Student: Which surface of the target does this binder cover?

Tutor: It covers a patch of strands, bordered by loops and parts of helices, on PrdX deacylase domain-containing protein 1 from Euacanthomorphacea. The structures and binding effects here may be plausible, but all are computed, and none is measured.

Student: The target sequence is: MSEDLRAELEKYLQSLNIQTTCVEHPPVFTVEEMMPHLQDVSGAVTKNLFLKDKKKKGLWLVSARHDRQVNLSDLAKKLGVGSGNLRFADEATMLEKLKVGQGCATALALLFDRDQSVKFVLDRDLVEGGHEMVCFHPMTNAATMGLRPDDLLRFLKETGHEPVLESFTSD

The starting minibinder, 83 residues long, is: QSVLERLEDANWRFTLKAYKGESVDKEFEELKRYIEEAERLGDKKSLRDMYFDLYQILENNTNKKNSEKLRELMRLVERALAN

Predicted structure:
């Protein structure tokens, strides 16, 4: 299942002339597990959080540099989500909308949000911080794919997911 | 309020306190009680949703002591699911 979706993602990226790099590794579920496999990668490594607006039923994906501490209360204020309503979404919803489960959240899964029901927040550093590459799981947590920040922005535009750019702090 | 809703609210309070560097001991004990309640009710769906929510909190968390507490809660959910 995930191998078919990864192949579809790769075909889509190729159709946009987006060059990628890819590191294969054992499945990883946390940033702590992932980083040892990526020591030679010259790019920004991301964490990806799938959130909901509990009251209005909106969905958000957040891609941030891996060392960011994302404050849901502060982010809710910035996004106009009511106090206390920005929460982690459940796995069934993530599987339905993004076709990925635990450990596999990625901005690249927005390809599969065909009705554009998931809103996207992007850490400003990932595209303005001078990184040559930004890294995401390609529909599987057994690989990490890098692409250029400008190509990520083009991918987001083509899939209909214009990002809200936000600034985050690191721990 | 359902068991899942109580779990979500306790997880959210845990997250906010953990972010501020405040003690999460009350939320940790509260979450343990809700896990036990879900187990008693045979509510596997709430337990699976709890596990995923704890995983997401763990992924976002940067404090090592709080990560250890989150991993303990995740182990408790795993045991409850195995029953």

How does the design with F52K, in binder helix 3, compare with this parent sequence?

Tutor: Predicted binding is greatly reduced. Binder F52 rests against target D90, E91, M94 and Q102, whereas the lysine design cannot be placed on the target reliably. Lysine might seem suited to the nearby acids, but the site probably needs the ring's broad nonpolar face. F52 stays.

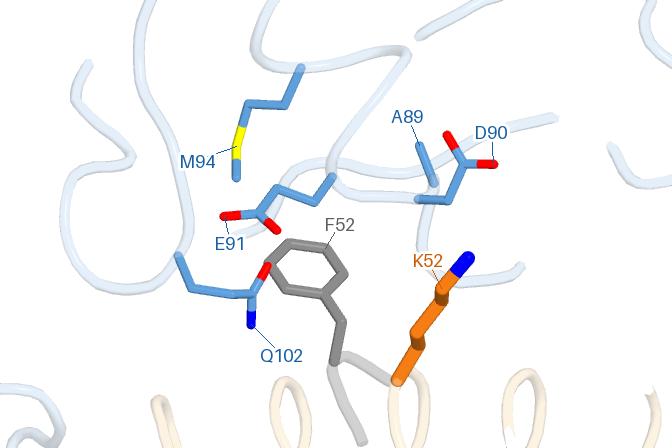
F52K is shown near target A89, D90, E91, M94 and Q102, with the old side chain gray, the new one orange and target residues blue. Only one of the repeated predictions is pictured each time, with dashes for its possible hydrogen bonds; the discussion ignores those that don't recur across predictions.

Student: What about W12Y, in helix 1?

Tutor: That design is a far better predicted binder. The tryptophan lies against target G84 and R87; tyrosine keeps both and also reaches L72. Elsewhere, binder Q56 gains a hydrogen bond to the backbone of target F50. The smaller ring may let the binder settle more snugly. This design becomes the parent sequence.

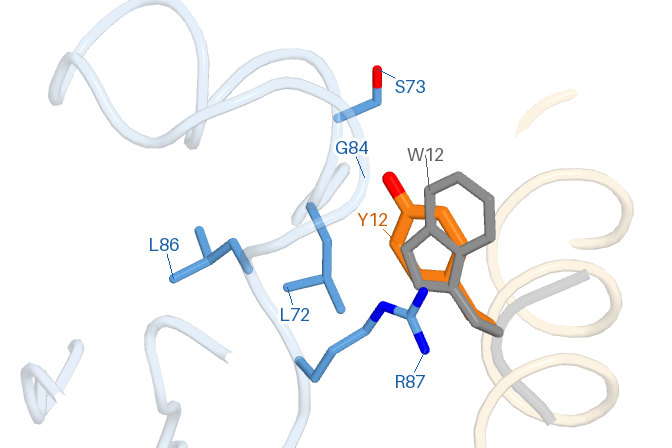
W12Y is shown with target L72, S73, G84, L86 and R87.

Student: What does K64P do in helix 4?

Tutor: Predicted binding is essentially unchanged. Neither residue makes a lasting contact with the target. Proline often disrupts helices, but this position is near the helix's beginning, where it is usually easier to accommodate. The swap is not kept.

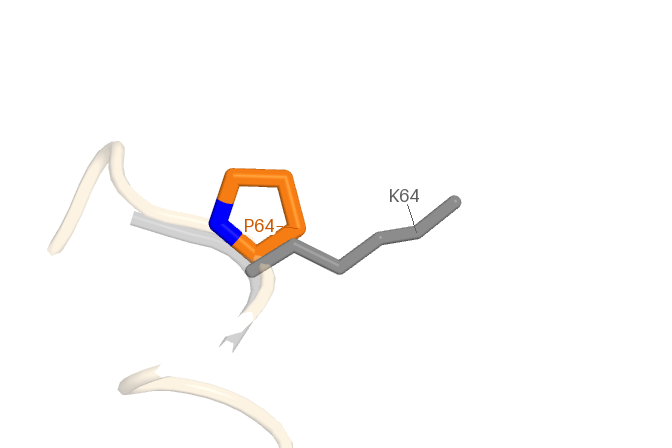
K64P is shown with no target residue close enough to draw.

Student: And R33A, in helix 2?

Tutor: It is predicted to be tolerated, with no real gain. Neither arginine nor alanine engages the target steadily here, which probably explains why losing a long, charged side chain matters little. The parent sequence keeps R33.

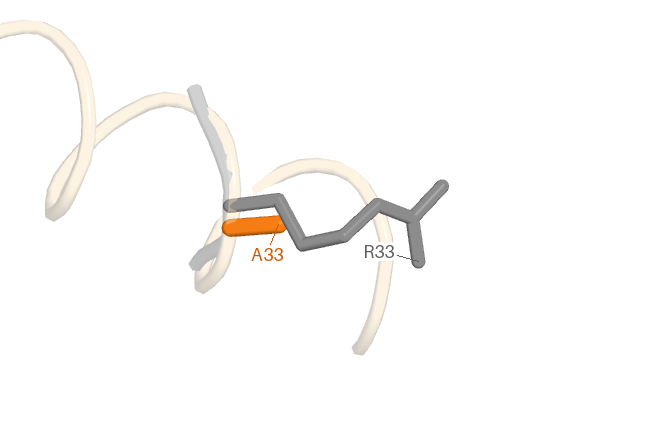
R33A is shown on the binder, with no target residue nearby.

Student: How does Q56R, in helix 3, fare?

Tutor: The predicted effect is strongly negative. Binder Q56 sits against target F88 and hydrogen-bonds to the backbone of F50 and A89. Arginine keeps the F88 contact and the A89 bond but loses the F50 bond. The backbone of binder E59 also loses its hydrogen bond to target K47. Glutamine's amide can both donate and accept hydrogen bonds, while arginine's longer side chain only donates, so it probably fits this site less well. Q56 stays.

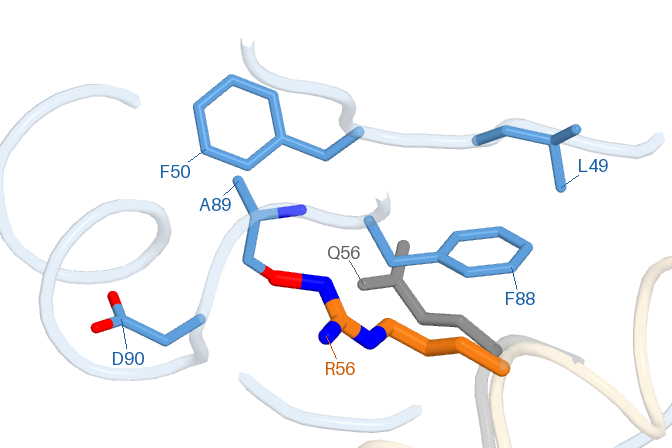
Q56R is shown among target L49, F50, F88, A89 and D90.

Student: What happens with A18R, in helix 1?

Tutor: It is predicted to impair binding severely. Binder A18 only grazes target Q69, while arginine lies against it and forms a hydrogen bond. Binder Y19 also gains bonds to the backbone of target V70 and L72, and binder T62 to target D171. However, binder Y12 loses its contact with target L72, and the bonds from binder Q56 and E59 to target F50 and K47, respectively, disappear. The larger residue may shift the binder, trading valuable contacts for less useful ones. A18 is retained.

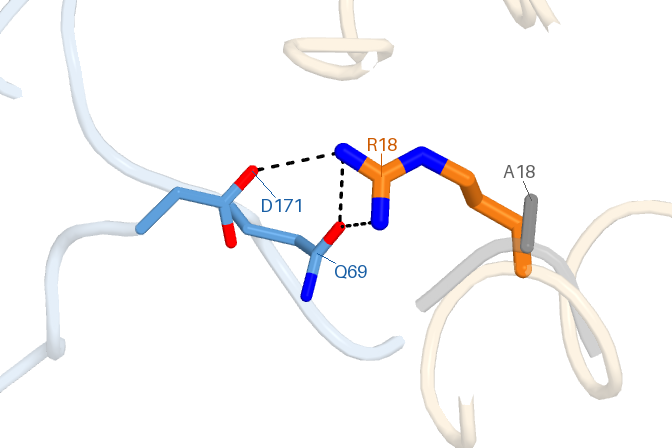
A18R is shown with target Q69 and D171.

Student: What is the effect of N60F, in helix 3?

Tutor: This design is a much poorer predicted binder. Binder N60 nestles against target L49, Q69 and V70 and hydrogen-bonds to the V70 backbone. Phenylalanine touches target K47, N48, L49 and V70, but its ring cannot make that bond. Nonpolar bulk apparently does not compensate, and the swap is dropped.

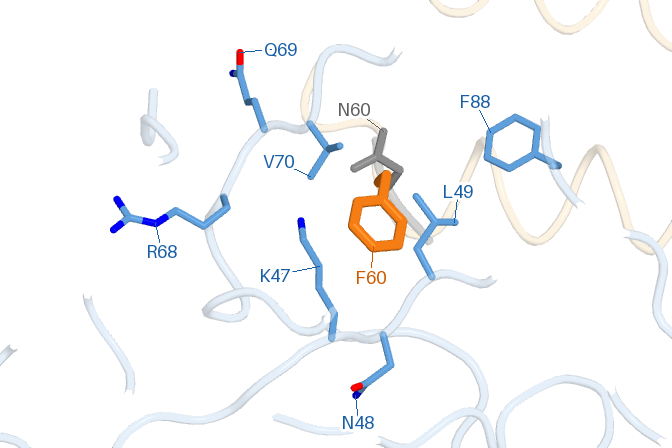
N60F is shown with target residues including K47, N48, L49, Q69 and V70.

Student: And N60Q at the same position?

Tutor: It is predicted to be highly damaging too. Glutamine keeps the amide but carries it one carbon farther out. It touches target K47 and L49 and bonds to K47 through its own backbone, but loses the V70 bond. Binder Q56 and E59 lose their bonds to target F50 and K47, although binder T62 gains one to target D171. Both swaps at this position forfeit the V70 bond, suggesting that asparagine's length matters along with its polarity. N60 stays.

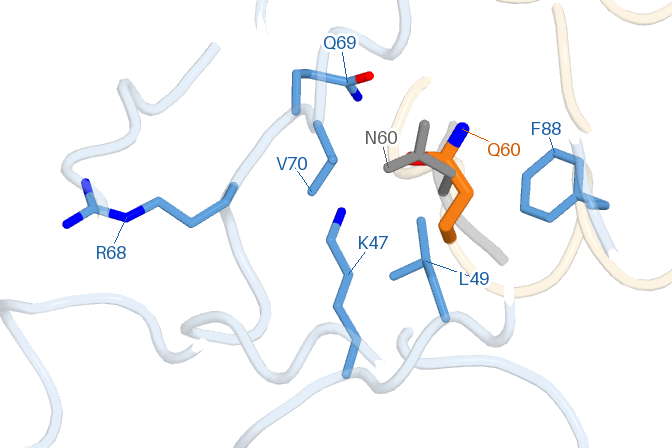
N60Q is shown beside target K47, L49, R68, Q69, V70 and F88.

Student: What does I57A do, also in helix 3?

Tutor: Predicted binding is improved. Alanine touches target F88, as isoleucine does. Around it, binder D53 gains contact with F88 and binder F52 with target A89. Meanwhile, binder E8 loses its salt bridge to target K52, and binder Y55 its contact with target G103. A smaller side chain may let helix 3 sit closer over F88, outweighing those losses. The parent sequence now carries W12Y and I57A.

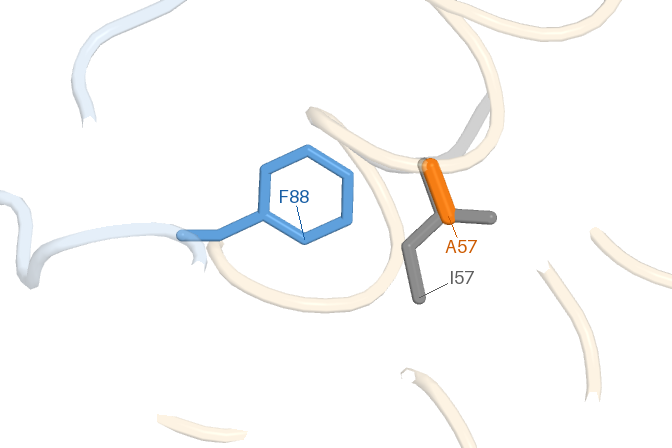
I57A is shown next to target F88.

Student: How does T15D, in helix 1, compare with that?

Tutor: The predicted effect is neutral. Binder T15 just brushes target Q69 and F88, while aspartate rests against F88. Binder Y55 gains a hydrogen bond to the backbone of target G103, and the backbone of binder T62 gains one to target Q69. The cost of placing a charge beside a nonpolar ring may offset these additions. T15 remains.

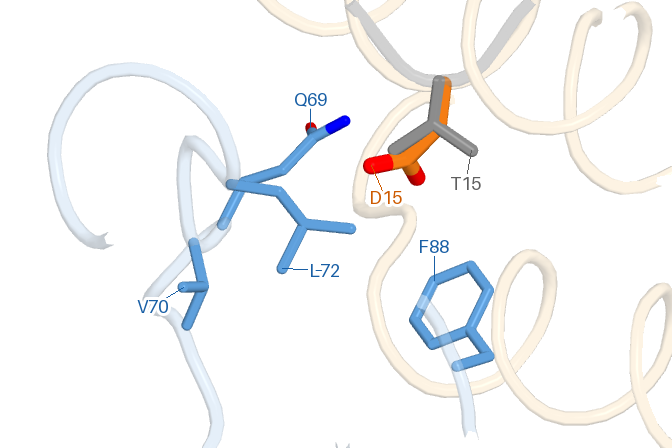
T15D is shown with target Q69, V70, L72 and F88.

Student: What about L58R, in helix 3?

Tutor: Predicted binding stays about the same. Either side chain only skims target T30, and binder E59 loses its contact with target L49 at no evident cost. This position seems peripheral enough to accept a charge, but the swap is not carried forward.

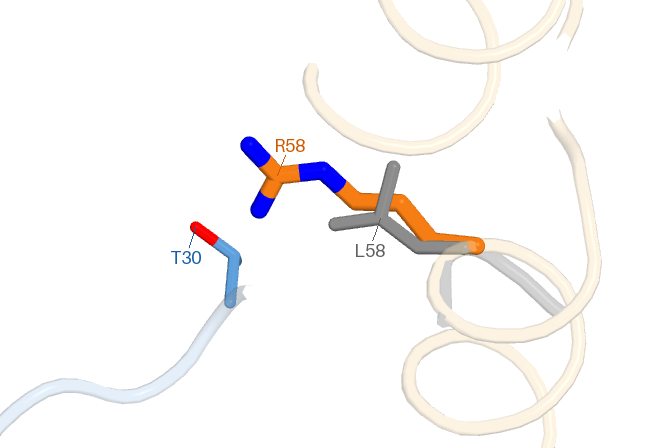
L58R is shown near target T30.

Student: How does T62N, in the loop after helix 3, turn out?

Tutor: It is predicted to be tolerated, without benefit. Threonine hydrogen-bonds to target Q69; asparagine bonds instead to target K47 and the backbone of D67. These polar arrangements appear to be worth about the same, and the parent sequence keeps T62.

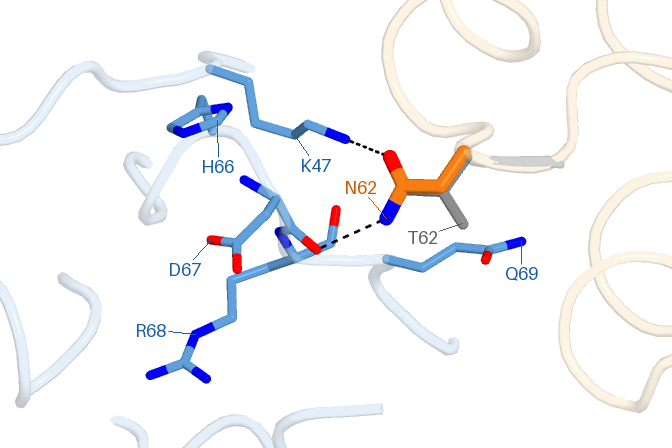
T62N is shown with target K47, H66, D67, R68 and Q69.

Student: And E59L, back in helix 3?

Tutor: This design is neither a better nor a poorer predicted binder. Binder E59 touches target L49 and hydrogen-bonds to K47. Leucine preserves both interactions and also leans against K47. The bond comes from the binder's backbone, which probably explains why the acidic side chain is dispensable. The swap is not adopted.

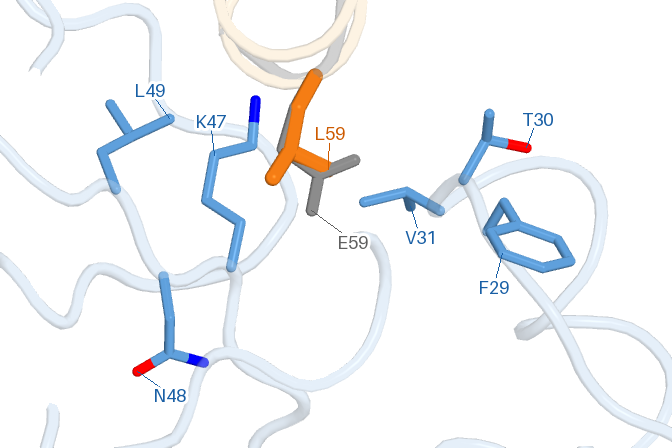
E59L is shown among target F29, T30, V31, K47, N48 and L49.

Student: What comes of Y19Q, in helix 1?

Tutor: There is little change in predicted binding. Tyrosine lies along target Q69 and N71. Glutamine does too, adding a hydrogen bond to the backbone of target V70. That bond may make up for the lost ring surface, so an aromatic residue seems optional here. Y19 stays.

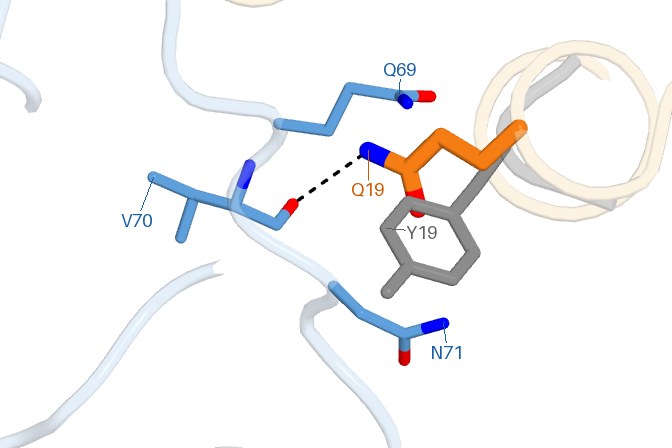
Y19Q is shown beside target Q69, V70 and N71.

Student: What does T62R do in the binder's loop?

Tutor: Its predicted effect is negligible. Arginine gives up threonine's bond to target Q69, bonds to the backbone of D67, and stretches along D67, R68 and Q69. Binder N60 gains contact with target Q69, but its backbone loses a bond to target K47. As with asparagine, the loop seems to find alternative partners of similar value. The parent sequence is unaltered.

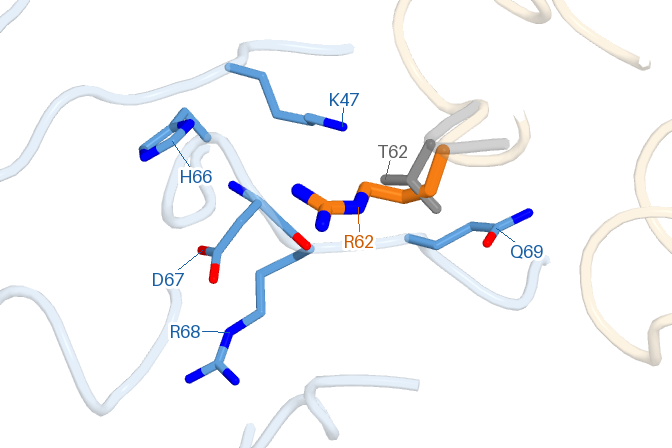
T62R is shown near target K47, H66, D67, R68 and Q69.

Student: Which design is best overall?

Tutor: The one carrying W12Y and I57A, a far better predicted binder than the start, with a confidently modelled interface. Its sequence is: QSVLERLEDANYRFTLKAYKGESVDKEFEELKRYIEEAERLGDKKSLRDMYFDLYQALENNTNKKNSEKLRELMRLVERALAN

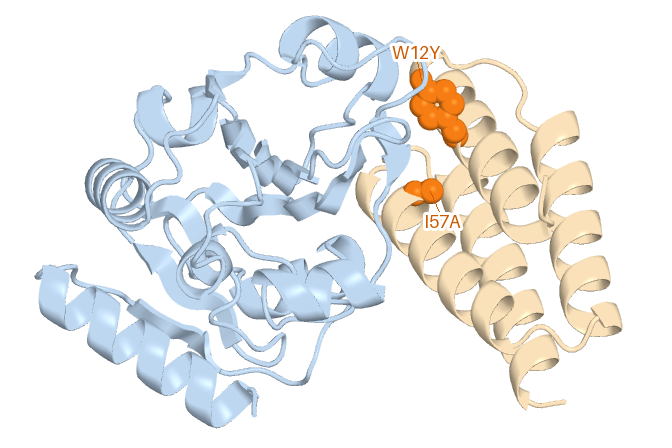
The whole complex is shown with the target pale blue, the binder pale orange and the side chains from W12Y and I57A as orange spheres.

Student: So what does this target want from a binder?

Tutor: The predictions favor an interface carried by helix 3 and supported by helix 1. On helix 3, they favor an aromatic F52 against target M94 and its neighbors, Q56 bonding to the backbone of target F50 and A89, and the shorter amide of N60 bonding to the backbone of target V70. Over target F88, a small alanine at binder position 57 is preferred to isoleucine. On helix 1, they favor tyrosine over tryptophan at position 12, against target L72, G84 and R87, and alanine over arginine at 18.

The modelled interface also retains salt bridges from binder D9 to target K54 and R87 and from binder R71 to target E32, plus binder Y55 against target F29, though no swap tests these directly. Binder positions 15, 19, 33, 58, 59, 62 and 64 accept the swaps tried without predicted gain.

The predictions argue against lysine in place of the ring at binder position 52, and against larger side chains at 18, 56 or 60 that disturb the existing hydrogen bonds to the target's backbone, even when new contacts form in exchange.